# Fitting an antibody Fv to a ParB/Sulfiredoxin domain

How does an antibody cover exposed hydrophobic side chains while also satisfying the charges and backbone groups between them? That was the problem posed by this site on a ParB/Sulfiredoxin domain-containing protein from Cyanobacteriota, where helices, strands and loops meet. All structures and binding effects described here were computed, not measured.

Target sequence: MDIETVPVKMSDIRIPKRSELNELKIRALENSPNSLSSLLHDKKEPIVLYRGTRPYEICNGRHRIYLAAQQGIKVIPAGFN

Starting Fv: VH: QVQLQQSGPRLVRPSQTLSLTCAISGDSVSSRLVSWSWIRQSPSRGLEWLGRTGSSSWVENKYAVSVESRITVNPDTSRNQFTLQLNSVTPEDTALYYCARNSEGSVFYDFFLYWGQGTLVTVSS VL: QSALTQPASVSGSPGQSITISCTGTSSDVRRLYLVHWYQQHPDKAPKVLLYEDDERASGVSSRFSGSKSGNTASLTISGLQAEDQADYHCQSYDSSFNTVFGGGTKLTVL

Predicted structure:
């Protein structure tokens, strides 16, 4: 059962600081053979945000969202939990 | 300031390949965080997005399902342009064709700030 | 067949307000999120008017505003002027995140 994702503005998400994150996971994503677009649209591992008021907290995909923000991406696919 | 200048034939015969070129000034076809699209317009279909090429390994090419078996969009870094190839055309491919660039940072969810001047292509025997 | 439904035409007199709707279908566009609007005068390319539901593009008059409720987005033009006579297109995304456009709305200023 796939979580439905919709376009979500990065400005509506609380972006984690690097200090909140696992350095090895960041390096793995930076060295991934898959494009960032492919990683952000991965239906097996969707980005998931907690429901609530903005800025949304991240349920799944904190490292991918961090990297997207660093690259200047302004809109990503995300579902809500 | 970004400008897009189109070129290509106005008449194409059925079963042939439609080829159009979009020359870019004020930006690079390889710029990160942008994508380069082809969009067409006809009285019966309105505006129809056909596909895009990305700016590098960051953004993948993507094509509309209705044309994905026949379409290719390719960047040309040396000439700072991108092209549309649409194979096996029929009269239903008759349309006004536009090239376009998205806004910076919207590469996954295109909307289009810069448009070419348009090329009316007729597919007729 | 458009995944986004717009009225084929609307009309209004100078000084009035008009609204153009854009509604997603339940099969392909079940929830509108990030809707963009384009204005197109005859023989010209479309020009982005509003993006991301309600953000005005640079140089666009505050007479143009956008809103969204449920599966319907709306473009409102207040203080209608002759130069507003044009085609208006909405844009969003299908369930595969491909760009989709509405069928367009011809606005006539009487």

Numbering is sequential along each chain, with no antibody scheme applied. Binder residues carry VH or VL, and all others belong to the target. Each round made one edit to the best design so far.

## The VH loops and the target's Q71 to K74 stretch

Round 1 tried VH F111Y, at a CDR-H3 phenylalanine with no steady target contact. Given this edit, the model expected essentially unaltered binding, so it was not kept. The tyrosine found no partner either, although VL F97 gained packing against P77 and VL L34 lost V75.

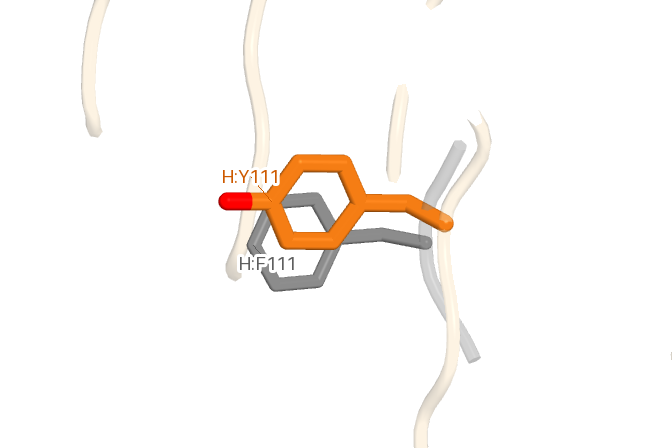
VH F111Y is shown with no target residue near enough to draw; close-ups use gray for the old side chain, orange for the new and blue for target residues. Dashes in these pictures mark polar contacts in a single prediction; the text follows the consensus of the predictions, so the two can differ.

Round 2 made VH R32H in CDR-H1, where the arginine hydrogen-bonded to Q71. Predicted affinity was roughly maintained, and arginine stayed. Histidine lay against Q71 and bonded to its backbone, apparently an adequate substitute. Elsewhere, VH L33 reached I73 and VL F97 reached H41 and P77, while VL L34 lost V75.

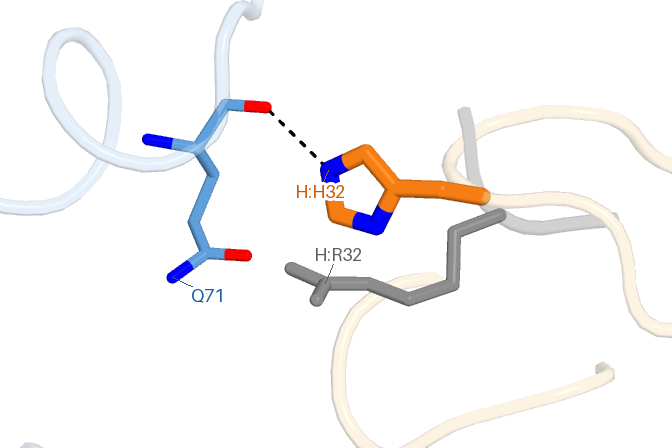
VH R32H is shown beside target Q71.

Round 3 introduced VH G105D in CDR-H3, where the glycine shared a backbone-to-backbone hydrogen bond with K74. The predicted effect on binding was negative, and the edit was dropped. The variant could not be placed reliably. Such a close backbone approach may leave little room for a side chain, or need a conformation that glycine adopts more easily.

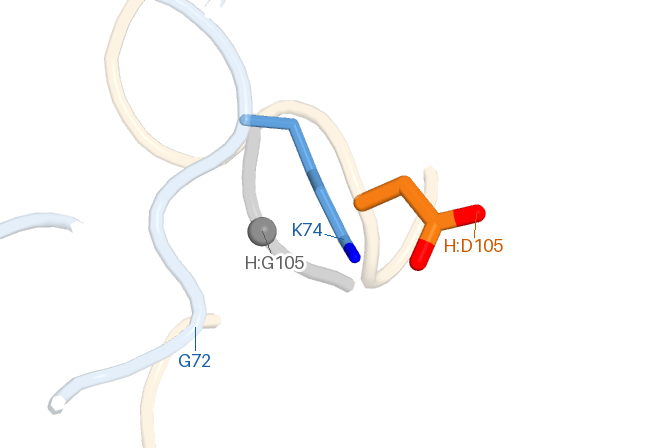
VH G105D is shown with target G72 and K74.

Round 4 tested VH F108Y, at a CDR-H3 ring nestled against S37, L40, H41 and I73. The computation gave weaker binding, so phenylalanine remained. No trustworthy pose emerged. Tyrosine adds only a hydroxyl, which may have crowded this partly hydrophobic patch or been buried without a partner.

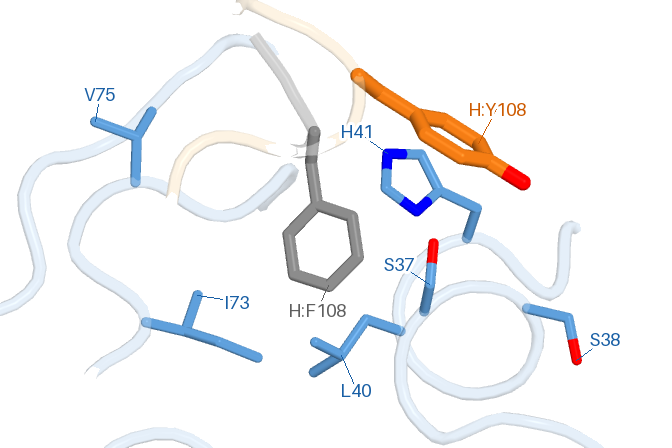
VH F108Y is shown among target S37, S38, L40, H41, I73 and V75.

## CDR-L3 and the first loop of each chain

Round 5 made VL S95Q, at a CDR-L3 serine with no lasting hold on the target. The model expected about the same binding, and serine was retained. The longer glutamine still engaged nothing, though VH R32 picked up a hydrogen bond to the Q71 backbone.

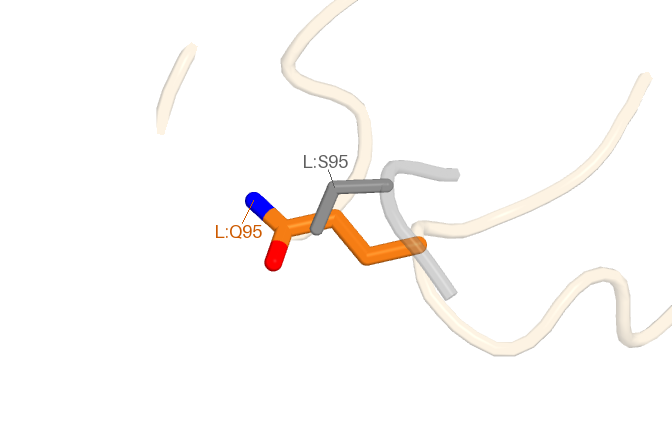
VL S95Q is shown with no target residue in drawing range.

Round 6 tried VL F97H in the same loop, where the phenylalanine only grazed H41. Predicted affinity increased, making this the best design so far. Histidine rested against T5 and hydrogen-bonded to its backbone. Backbone groups in a target loop are often available for bonding, and the imidazole probably used one in a way a phenyl ring cannot.

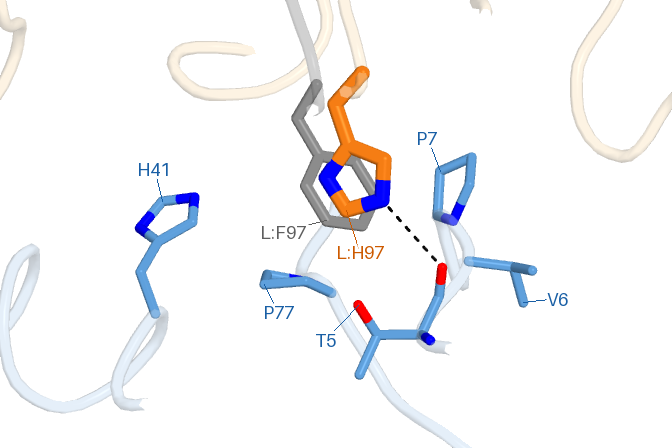
VL F97H is shown with target T5, V6, P7, H41 and P77.

Round 7 introduced VH R32P, replacing an arginine that now bonded to both the side chain and backbone of Q71. The modelled effect on binding was negative, and the edit was discarded. The binding pose was uncertain. Unlike arginine or histidine, proline cannot donate a hydrogen bond, and its ring may also have distorted CDR-H1.

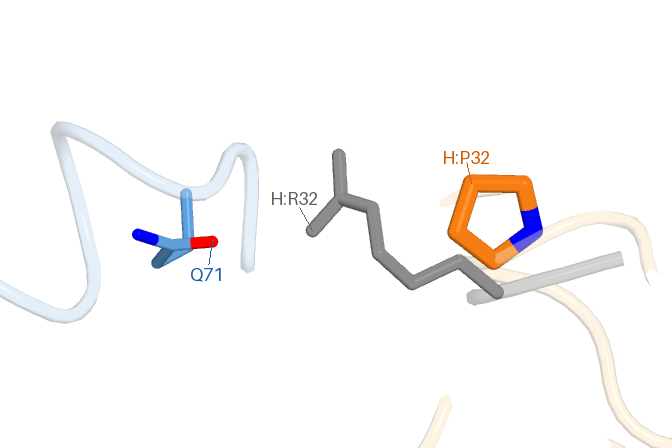
VH R32P is shown next to target Q71.

Round 8 tested VL R31Y, at a CDR-L1 arginine without a persistent target contact. Binding was computed to be tighter, and the edit was carried forward alongside VL F97H. Tyrosine made no steady contact either, and VH W58 lost its packing against S37, so the contacts did not explain the gain.

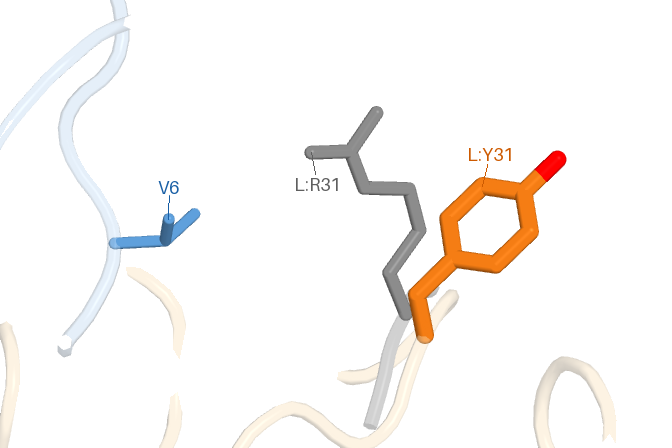
VL R31Y is shown near target V6.

## CDR-H3 and CDR-L2 along the helix and strands

Round 9 made VH F108D, removing the ring that lay against S37, L40, H41 and I73. The model expected diminished binding, so the edit was left behind. Aspartate touched and hydrogen-bonded to H41 but lost the other partners. That bond probably could not repay the lost packing and the cost of stripping water from a carboxylate.

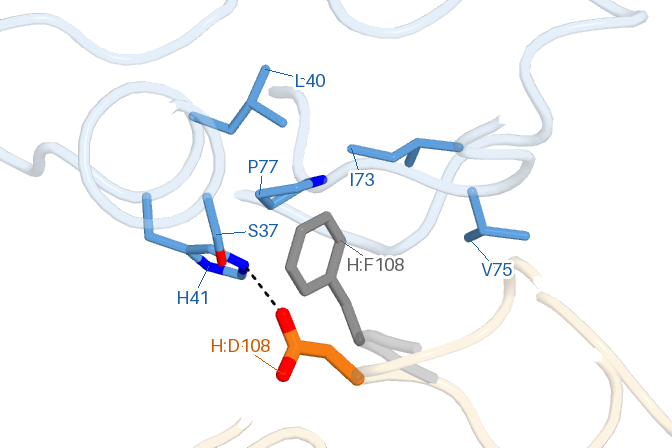
VH F108D is shown among target S37, L40, H41, I73, V75 and P77.

Round 10 tried VL D54S, at a CDR-L2 aspartate with no regular target partner. Predicted affinity held about level with the best design so far, which stayed unchanged. Serine also made no steady contact, suggesting that this charge mattered little to the interface.

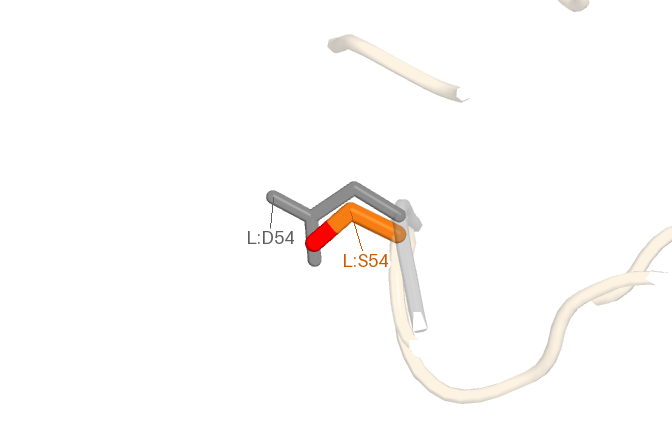
VL D54S is shown with no target residue close enough to include.

Round 11 introduced VL E52K in the same loop, where the glutamate lay against K9. The predicted effect was strongly negative, and glutamate stayed. The model found no dependable arrangement for the complex. Although the original contact was packing rather than a salt bridge, a positive charge beside the target's lysine probably brought repulsion.

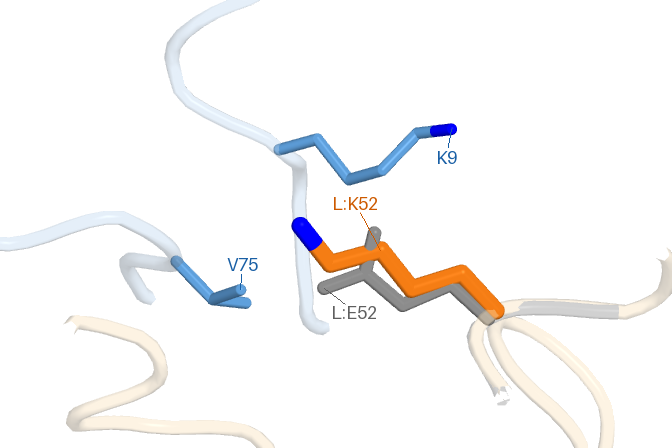
VL E52K is shown with target K9 and V75, with the variant laid onto the earlier design's pose.

Round 12 tested VH S106N, at a CDR-H3 serine that had no stable contact with the target. The computation gave much tighter binding, and this became the best design so far. Asparagine packed against K74 and VH W58 regained S37, while VL H97 lost a hydrogen bond to T5 but kept the one to its backbone. The longer side chain may have reinforced the neighboring backbone bond between VH G105 and K74.

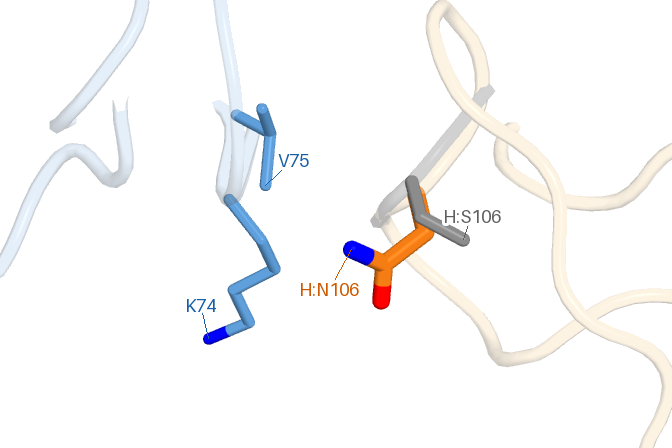
VH S106N is shown with target K74 and V75.

## CDR-H3 and the strands around target P7

Round 13 made VH Y109D, at a tyrosine spanning P7, V75, I76 and P77. The model expected greatly diminished binding, and the edit was rejected. It could not settle on a pose. A short, charged side chain was probably a poor cover for this nonpolar surface.

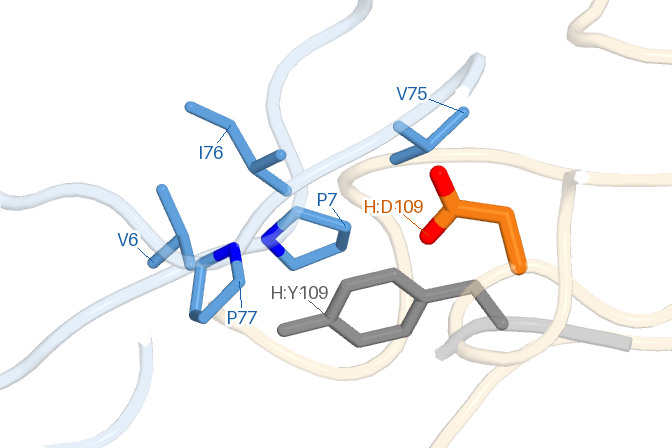
VH Y109D is shown with target V6, P7, V75, I76 and P77, with the variant superimposed on the earlier design's pose.

Round 14 tried VH Y109L, at the same tyrosine over the same patch. Predicted affinity decreased sharply, so tyrosine was again retained. This complex also lacked a reliable placement. Taken together with aspartate, leucine suggested that hydrophobicity alone was not enough. The site probably needed tyrosine's reach and flat face, as aromatic rings stack well against prolines.

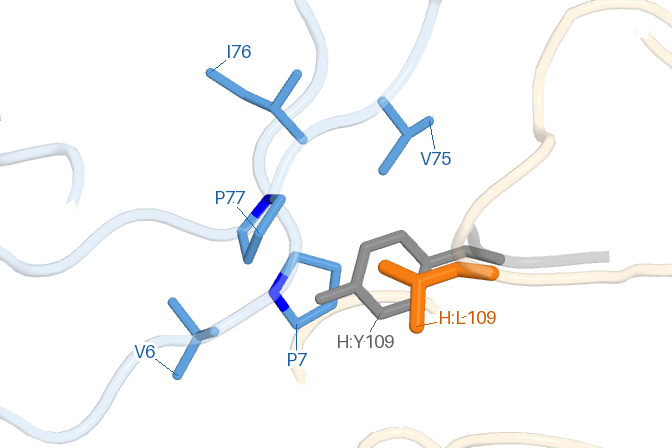
VH Y109L is shown with target V6, P7, V75, I76 and P77.

## Around target E4, H41 and P7

Round 15 introduced VL R30K in CDR-L1, where arginine formed a salt bridge with E4. The modelled effect was about neutral, and arginine stayed. Lysine kept the charge but made no steady contact. The bridge therefore seemed to contribute little, as is common for ion pairs exposed to water.

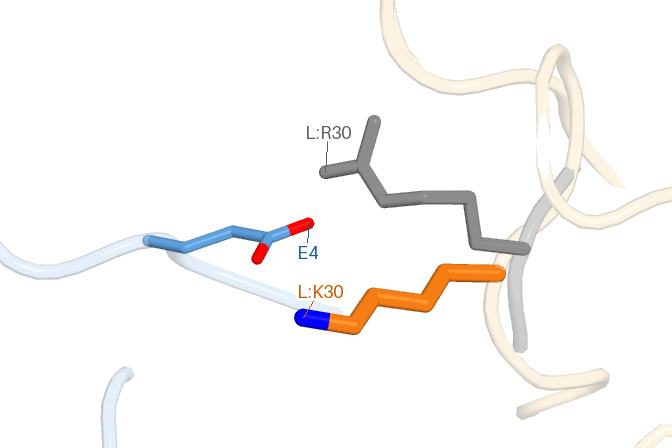
VL R30K is shown beside target E4.

Round 16 tested VH F108L, whose original ring now touched I76 as well as S37, L40, H41 and I73. Computed binding was essentially unaltered, and the edit was not adopted. Leucine kept H41, I73 and I76. Meanwhile VH W58 reached A68, and VL H97 shifted its hydrogen bond from the T5 backbone to the side chain. Set beside tyrosine and aspartate, this suggested that a fully nonpolar side chain mattered more here than aromaticity.

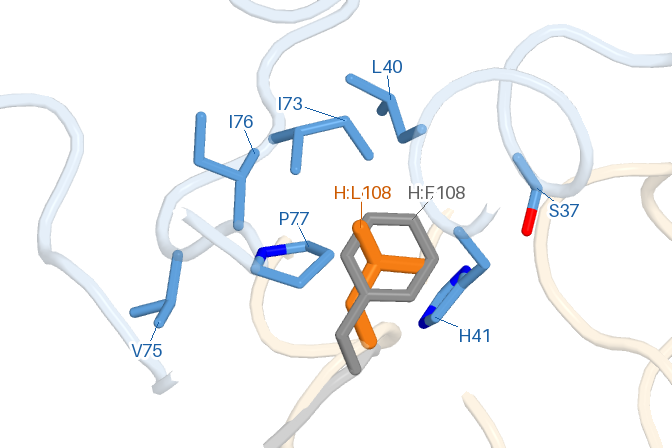
VH F108L is shown among target S37, L40, H41, I73, V75, I76 and P77.

Round 17 made VL Y93F, at a CDR-L3 tyrosine that only brushed P7. The model expected much weaker binding, and tyrosine was kept. Phenylalanine had no steady target contact, and the VH contacts rearranged. VH W58 and VH E60 gained backbone hydrogen bonds to S37, and VH E60 also bonded to H41. VH R32 lost its bond to the Q71 backbone, and VH W58 its packing against S37 and I73. The hydroxyl may have supported the loops that set the binding orientation, though the contacts did not establish this.

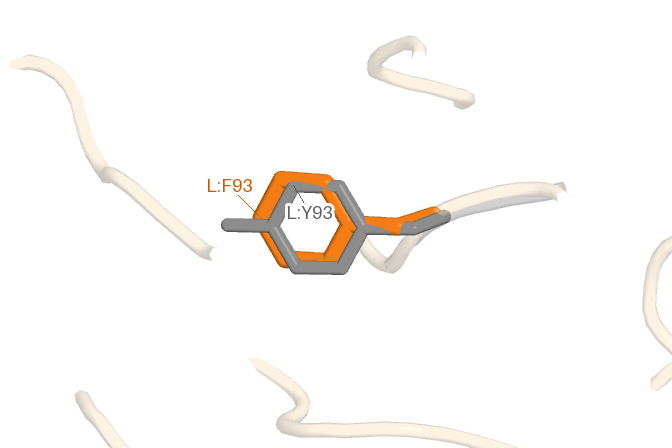
VL Y93F is shown with the old binder laid onto the new pose and no target residue near enough to draw.

## The whole interface

The overall best design came from round 12 and combined VL F97H, VL R31Y and VH S106N. It was predicted to bind far better than the start, with a confidently modelled interface.

Final Fv: VH: QVQLQQSGPRLVRPSQTLSLTCAISGDSVSSRLVSWSWIRQSPSRGLEWLGRTGSSSWVENKYAVSVESRITVNPDTSRNQFTLQLNSVTPEDTALYYCARNSEGNVFYDFFLYWGQGTLVTVSS VL: QSALTQPASVSGSPGQSITISCTGTSSDVRYLYLVHWYQQHPDKAPKVLLYEDDERASGVSSRFSGSKSGNTASLTISGLQAEDQADYHCQSYDSSHNTVFGGGTKLTVL

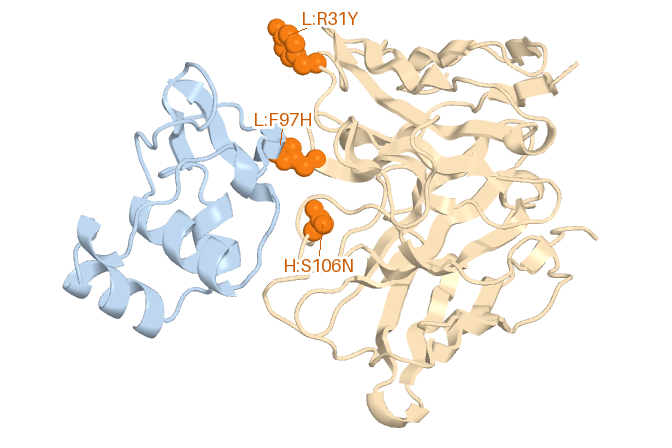
The final complex is shown with the target pale blue, the binder pale orange and the side chains that differ from the start as orange spheres.

The predictions favored an interface built around CDR-H3, with distinct needs at adjacent positions. VH 108 suited a bulky nonpolar side chain, phenylalanine or leucine, against H41, I73 and I76. VH 109 preferred tyrosine across P7 and V75 to P77. Beside them, glycine at VH 105 bonded to the K74 backbone and asparagine at VH 106 packed against the same residue.

Around that center, the predictions favored a hydrogen-bonding side chain at VH 32 for Q71, histidine at VL 97 for T5, and glutamate at VL 52 beside K9. They also preferred tyrosine at VL 31 and VL 93, despite little or no direct contact. VH W58, VH L33, VL Y33 and VL L34 supplied further packing but were never edited.

On the same computed evidence, the changes to avoid were a hydroxyl or acid at VH 108, a smaller nonaromatic residue at VH 109, aspartate at VH 105, proline at VH 32, a positive charge facing K9, and removal of the VL Y93 hydroxyl.